Q: What is the target, and where does the binder sit?

A: It is a phenol degradation protein from Pseudomonadota. The site is mostly strands, with some loops. A 66-residue minibinder lays a helix across them and pairs its own strand with one of the target's.

Q: The target sequence is: MVSGPRLEISTTTLLELNSPNHATRYHSGAVAVLDYLIGYAIDRRVQLGVQGTVLKQFTDDTQAGVKVASDGFRGQSVAIGPQLRVMWGPASGVVVKYQHEFAVRNRPRGDKLWVQFSFPL

The starting binder is: QSWLEERMRQQQQEQQQEALEYLLERPKEGDSLLIIPDFFIYINDDDDEVYIYASEPQIIFVPNPQ

Structure prediction before any mutation:
């Protein structure tokens, strides 16, 4: 590739299935998560984007075969915010992400700041 | 190009880590089976070249110490 990348769209999906706790008979419901980025590279070193997460529990929690709470204790969260990635070498860089959470149910709520550095070995 | 390949790898790792961290905010009572059907990325570059990558699915068993 002679020139740098520009538009990026990337996603990760994750599904979680849980077995019951046979001692308490609690059974946590199934959860799906989608992480996404829509990014634009100014050059090969700097990318700006919008990223976020959608989490949704799609089956009820049960205990001893009975739905937990009125809503099955189903979790939900939606997050969105900016991302900045700066690379100063092929394996060296930093990513900064800020996420505002909304539409939160049955889960902790709060804004999040992520800062991660990468270094060659 | 090694810069693009490394950026894609980092993005994949970061998205997977973030999704797991959201899941782990609520403890689970039993064993967990984690299924990662895909990581998908689309990149359009200056030369109108389109790059598309999709990872292989992963299945991870996470035993609960209960």
């Amino acid at each position: 590739m002679v020139s740098g990348p520009r538009l990026e769209i990337s996603t990760t999906t994750l599904l979680e299935l849980n077995s019951p706790n046979h001692a308490t008979r609690y059974h946590s419901g199934a959860v799906a998560v989608l992480d996404y980025l829509i990014g634009y590279a100014i050059d090969r070193r700097v990318q700006l984007g919008v990223q976020g997460t959608v989490l949704k529990q799609f089956t009820d929690d049960t205990q001893a075969g009975v739905k937990v709470a009125s809503d099955g204790f189903r979790g939900q969260s939606v997050a969105i915010g900016p991302q900045l990635r700066v690379m100063w070498g092929p394996a060296s860089g930093v990513v900064v992400k800020y996420q505002h959470e909304f539409a939160v149910r049955n889960r902790p709520r709060g804004d999040k700041l992520w800062v991660q550095f990468s270094f060659p070995l | 190009q090694s810069w693009l390949e490394e950026r894609m790898r980092q993005q994949q790792q970061e998205q997977q880590q973030e999704a797991l961290e959201y899941l782990l905010e609520r403890p689970k009572e039993g064993d967990s089976l984690l299924i990662i059907p895909d990581f998908f990325i689309y990149i359009n570059d200056d030369d109108d070249e389109v790059y598309i990558y999709a990872s292989e699915p992963q299945i991870i068993f996470v035993p609960n110490p209960q």

How are edits judged?

A: Each trial edits the reference, the best binder so far, and is compared with it. All structures and outcomes are computed, not measured.

Q: What does Leu4Arg/Tyr22Arg/Leu34Phe/Asp45Ser do?

A: It is predicted to weaken binding. In the helix, Arg4 loses leucine's contact with target Pro5, while Arg22 pairs with target Glu101 but sits near the like-charged Lys112. Strand residue Phe34 still meets target Glu16, and loop residue Ser45 hydrogen-bonds to target Leu7. No single cause stands out.

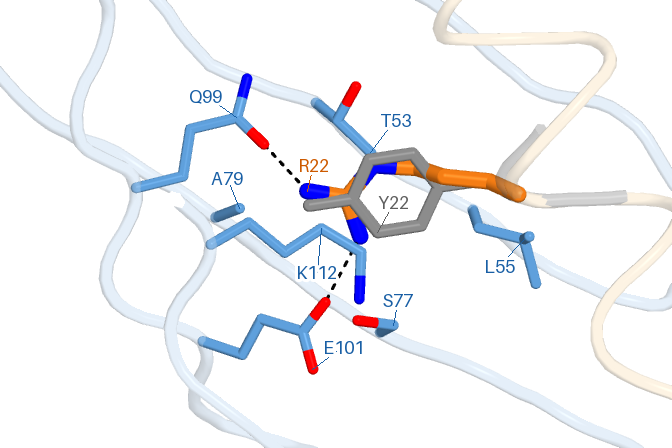
Tyr22Arg near target Thr53, Glu101 and Lys112, with the old side chain gray, the new one orange and target residues blue. Each close-up shows one of several predicted models, with close polar atoms joined by dashes; the text counts only contacts that most of the models share.

Q: And Tyr22Gln/Glu29Asp?

A: The pair is predicted to be damaging. Gln22 hydrogen-bonds to target Thr53 but gives up tyrosine's contacts with Gln99 and Lys112. In the loop, the shorter Asp29 keeps only its backbone hydrogen bond to target Asn21. Either loss could contribute.

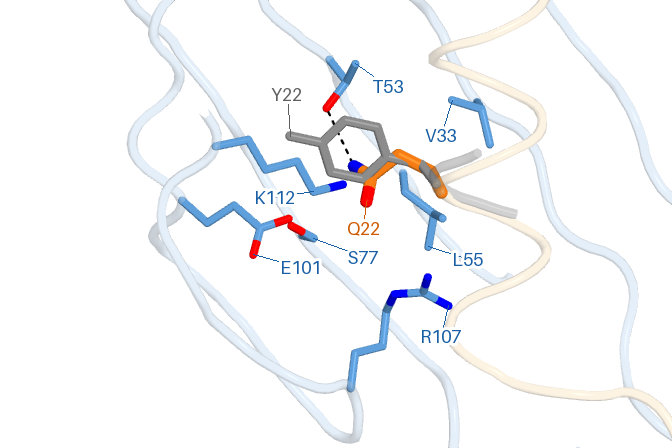
Tyr22Gln with target Thr53, Glu101 and Lys112.

Q: What about Glu6Gln/Arg26Lys?

A: Binding is predicted to weaken. Helix residue Gln6 loses glutamate's packing against target Met87 and Pro90. Loop residue Lys26 keeps the bonds to target Gln57 and Asp61, but drops arginine's hydrogen bonds to the Phe73 and Asn106 backbones. The starting binder remains the reference.

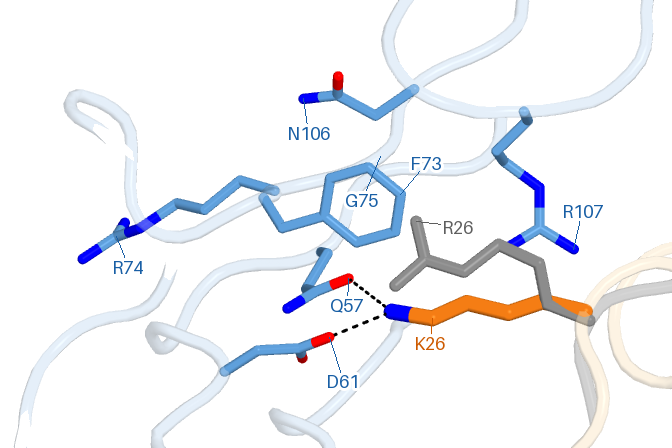
Arg26Lys with target Gln57, Asp61 and Phe73.

Q: How does Arg26Lys/Pro37Gln fare?

A: It is predicted to strengthen binding and becomes the reference. Lys26 bonds to target Gln57, Asp61 and the Phe73 backbone, without arginine's closeness to the positive Arg107. In the strand, Pro37 merely rested against target Thr13, whereas Gln37 pairs with it backbone to backbone. Proline lacks a backbone NH, so replacing it plausibly helps, though neither edit is tested alone.

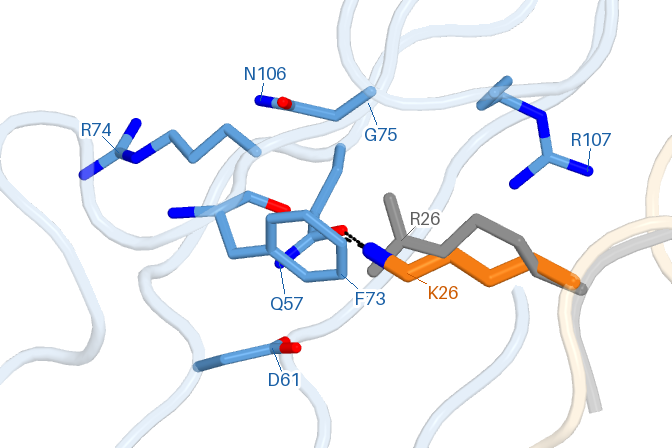
Arg26Lys with target Asp61, Phe73 and Arg107.

Q: What happens with Tyr22Ser/Leu34Gly?

A: They are predicted to be tolerated, and the reference stands. Ser22 retains only a backbone hydrogen bond to target Arg107, and Gly34 loses leucine's packing on target Glu16. The contacts do not explain why so much trimming costs so little.

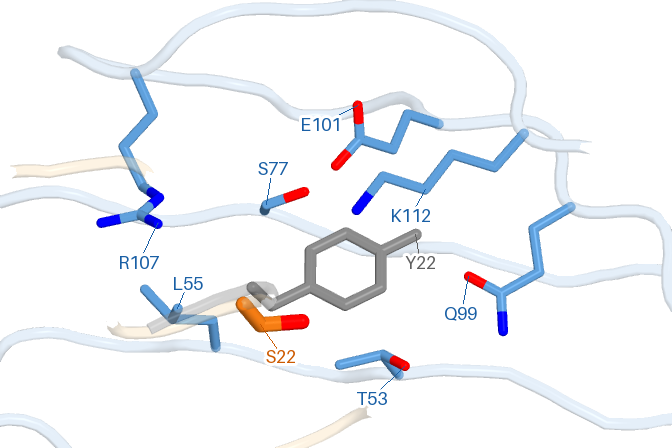
Tyr22Ser with target Thr53, Gln99 and Arg107.

Q: And Glu21Gln/Leu34Asn?

A: Predicted binding is essentially unchanged. Helix residue Gln21 lies against target Trp114 as glutamate did, and Asn34 shifts its contact from target Glu16 to Leu14. Neither that charge nor that leucine appears essential.

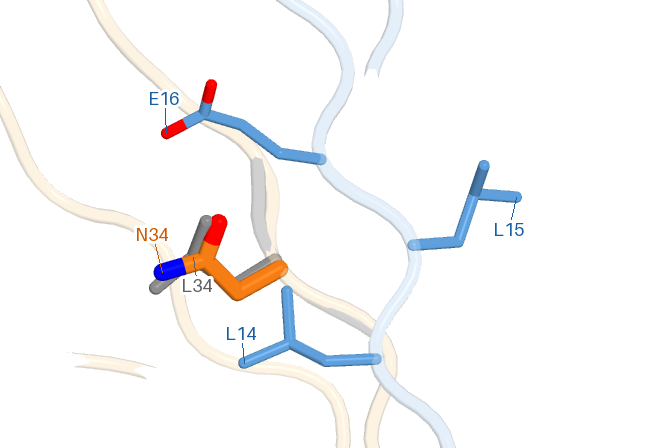
Leu34Asn with target Leu14, Leu15 and Glu16.

Q: What does Tyr22Arg/Asp38Ser do?

A: This is predicted to be tolerated, without displacing the reference. Arg22 keeps tyrosine's hydrogen bond to target Gln99 and adds a salt bridge with Glu101, perhaps offset by nearby Lys112. Strand residue Ser38 preserves aspartate's hydrogen bond to target Thr12. Arg22 alone may therefore not explain the first trial's setback.

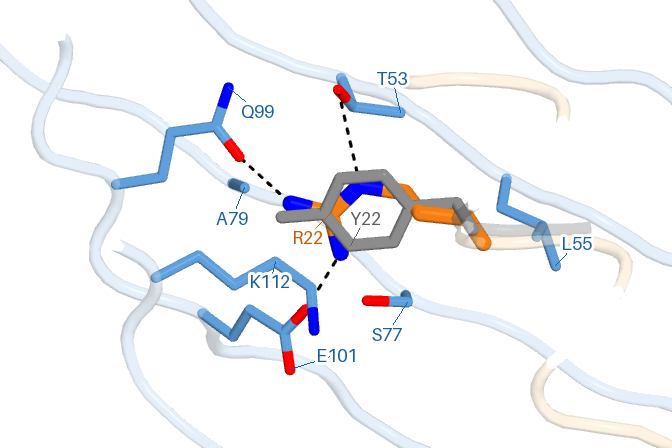
Tyr22Arg with target Gln99, Glu101 and Lys112.

Q: How about Gln16Arg/Lys28Gln/Phe40Met/Asp47Tyr?

A: The predicted effect is neutral. Helix position 16 stays at the interface's fringe. In the loop, Gln28 replaces a salt bridge to target Glu16 with a hydrogen bond. Met40 rests on target Ser10 as phenylalanine did, and Tyr47 gains a contact with target Arg6.

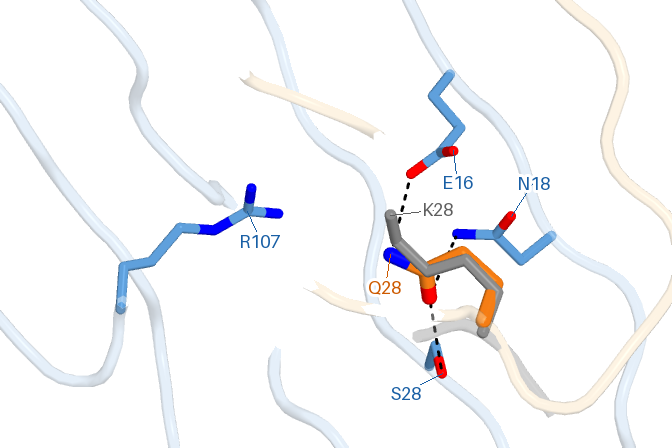
Lys28Gln with target Glu16 and Asn18.

Q: And Glu6Ala/Gln10Glu/Glu21Phe/Glu25Ala, all in the helix?

A: Together they are predicted to be severely damaging. Ala6 remains peripheral and Phe21 still meets target Trp114. Glu10 forms a salt bridge with target Arg85, but binder Gln11 and Glu14 lose their bonds to it, suggesting competition. Ala25 also gives up glutamate's contacts with target Lys112 and Pro108.

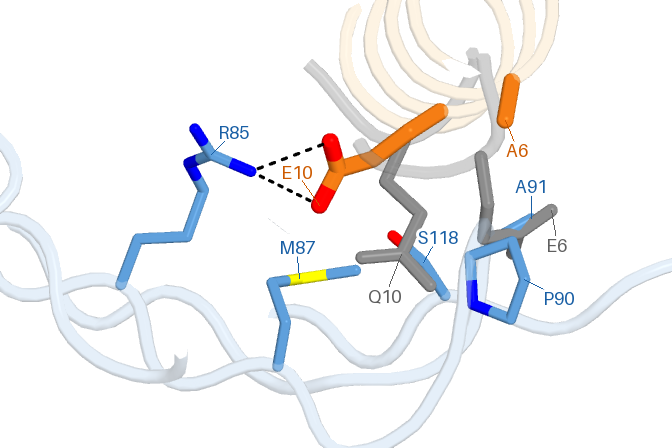
Gln10Glu and Glu6Ala with target Arg85, Pro90 and Ala91.

Q: What comes of Glu6Asp/Glu18Tyr/Leu20His/Phe40Lys?

A: Binding is predicted to weaken sharply, and the binder shifts position. In the helix, Tyr18 loses glutamate's bonds to target Lys97 and Gln99, lying instead against Thr12, Leu14 and Asp35. His20 loses leucine's hydrophobic contact with target Leu14. New contacts from Asp6 to target Pro90 and Lys40 to target Glu8 apparently cannot compensate.

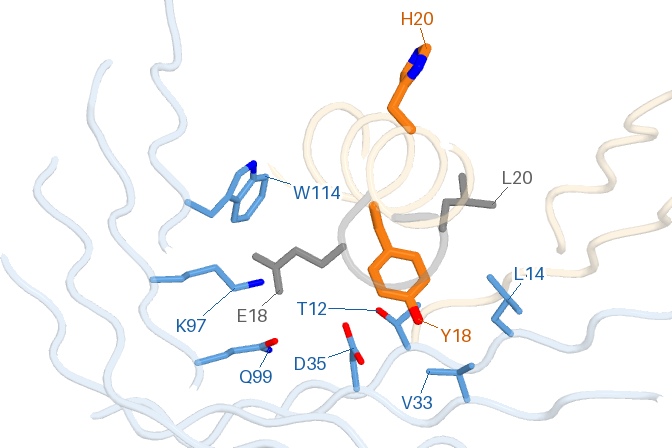
Glu18Tyr and Leu20His with target Leu14, Asp35 and Lys97.

Q: What about Leu4Phe/Glu14Met?

A: Both together are predicted to be tolerated, leaving the reference in place. Phe4 keeps the contact with target Pro5. Helix residue Met14 trades salt bridges with target Arg85 and Lys97 for packing against Val95 and Lys97, so nonpolar contact may substitute for charge here.

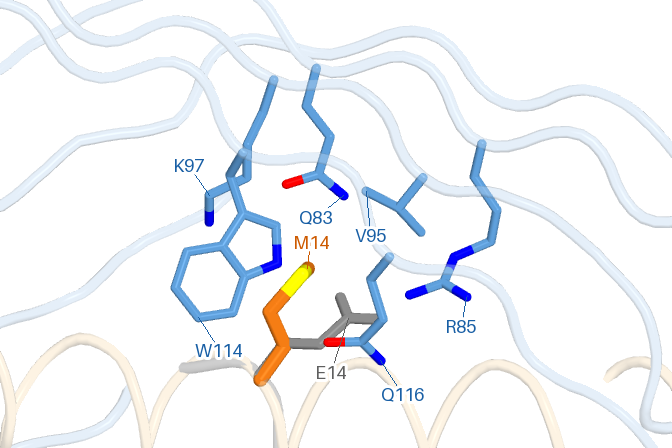
Glu14Met with target Arg85, Val95 and Lys97.

Q: And Trp3Glu/Lys28Arg/Gln37Leu/Asn44Asp?

A: Little change in binding is predicted. Glu3 loses tryptophan's contacts with target Gly89 and Pro90, Arg28 only grazes target Glu16, and position 44 stays marginal. Leu37 preserves the pairing with target Thr13, which suggests that the backbone matters more than the side chain there.

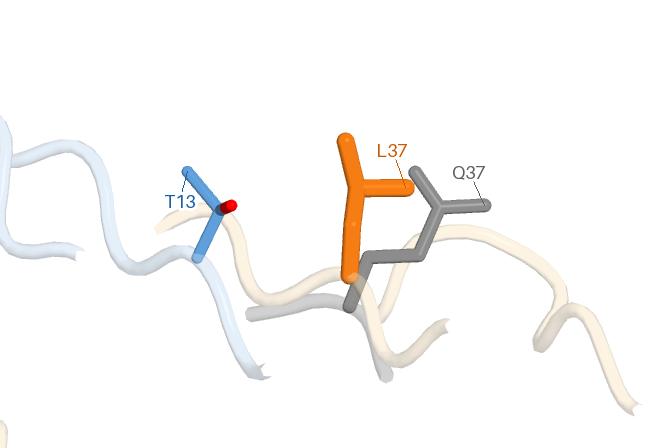
Gln37Leu with target Thr13.

Q: How does Glu6Arg/Lys26Arg compare?

A: It is predicted to be tolerated, with no gain. Arg6 settles against target Ala91, which glutamate only brushed. Arg26 keeps the salt bridge to target Asp61 and reaches the Asn106 backbone, but loses Gln57 and approaches the like-charged Arg107. Either basic residue seems workable at 26.

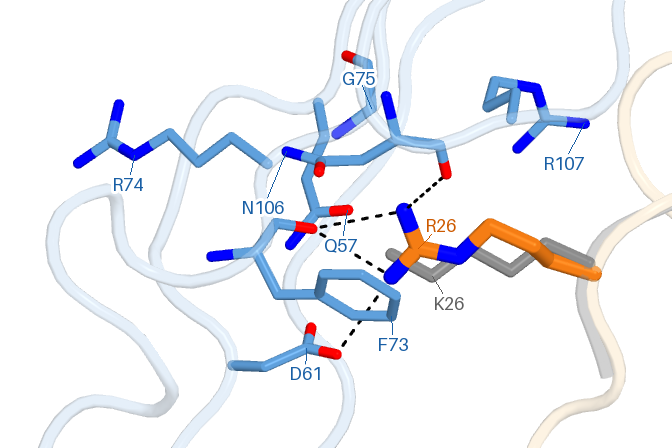
Lys26Arg with target Asp61, Asn106 and Arg107.

Q: What does Lys26Arg/Lys28Arg/Gln37Pro/Glu56Lys do?

A: This set is predicted to be highly damaging. Arg26 now loses the bonds to target Gln57, Asp61 and Phe73 while sitting near Arg107, and Pro37 breaks the backbone pairing with target Thr13. Arg28 keeps the salt bridge to target Glu16, and loop position 56 stays off the interface. Both arginines appeared in tolerated trials, which makes proline a suspect, though not a proven cause.

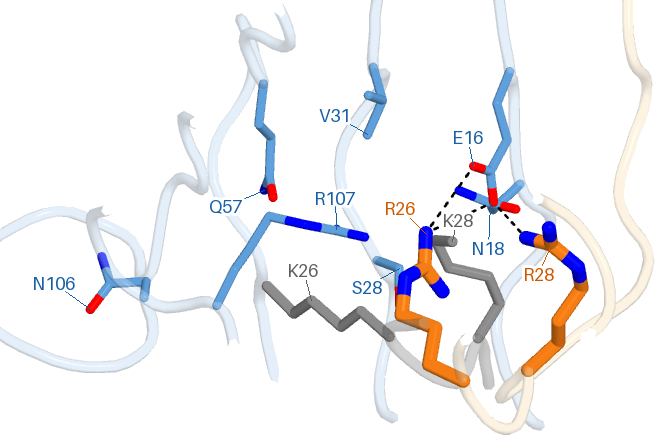
Lys26Arg and Lys28Arg with target Glu16, Gln57 and Arg107.

Q: And Glu6Arg/Glu18Arg/Phe40His/Ile43Val?

A: It is predicted to be advantageous and becomes the reference. Glu18 paired with target Lys97 but sat near the negative Asp35. Arg18 lies against target Asp35, Gln99 and Trp114 and hydrogen-bonds to Gln51, which may outweigh its own closeness to Lys97. His40 adds a hydrogen bond to target Ser10 that phenylalanine's ring cannot make. Arg6 meets target Ala91, and Val43 preserves the strand pairing with target Arg6 and Leu7. No edit can be credited alone.

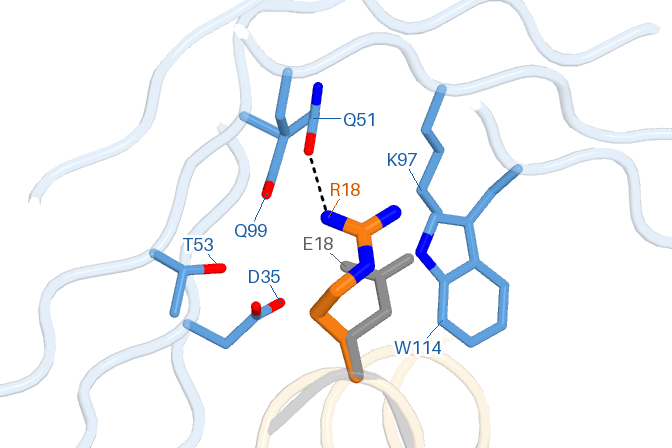
Glu18Arg with target Asp35, Gln51, Lys97 and Trp114.

Q: What happens with Glu14Lys/Ile36Ala?

A: A large loss of binding is predicted, so neither is kept. Lys14 loses both salt bridges, probably repelled by target Arg85 and Lys97; neutral methionine was tolerated there. In the strand, Ala36 also gives up isoleucine's packing against target Leu14.

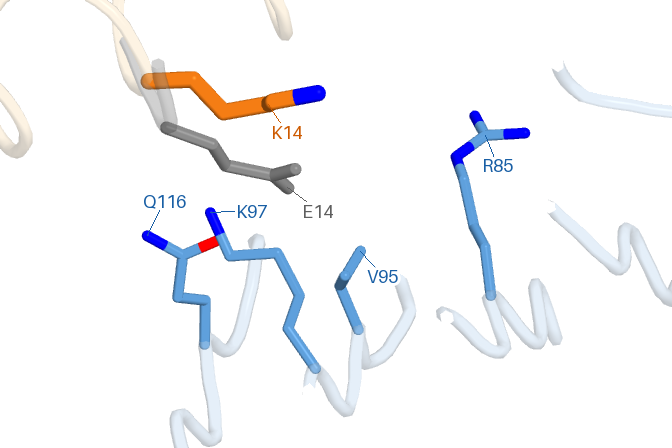
Glu14Lys with target Arg85, Val95 and Lys97.

Q: Which design is best overall?

A: The one carrying Glu6Arg/Glu18Arg/Arg26Lys/Pro37Gln/Phe40His/Ile43Val. It is predicted to bind far better than the start, with a confidently modelled interface.

Its sequence is: QSWLERRMRQQQQEQQQRALEYLLEKPKEGDSLLIIQDFHIYVNDDDDEVYIYASEPQIIFVPNPQ

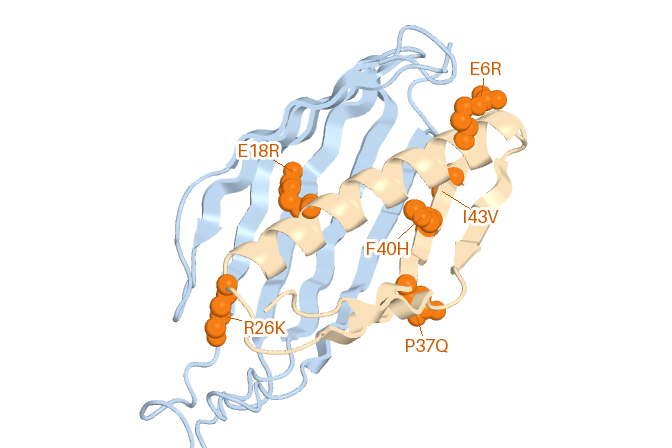
The final complex, with the target pale blue, the binder pale orange and side chains that differ from the start as orange spheres.

Q: What does this target want from a binder?

A: The predictions favor a strand, binder positions 31 to 43, paired with the target's backbone from Ser19 to Arg6. Position 37 suits a residue with a backbone NH, and the best design has a hydrogen-bonding histidine at 40. It also keeps nonpolar Ala19, Leu20, Leu23 and Ile36 around target Leu14.

Along the helix, they favor glutamines at 10 and 11 for target Arg85, glutamate or methionine at 14, arginine at 18 beside target Asp35, and glutamate at 25 for target Lys112. The loop suits a basic residue at 26 facing target Asp61. Positions 22 and 34 are more permissive.

Since every trial combines edits, the warnings are inferences: avoid proline at 37, positive charge at 14, an extra acid at 10, tyrosine at 18, and stripping away the contacts at 20, 25 or 36.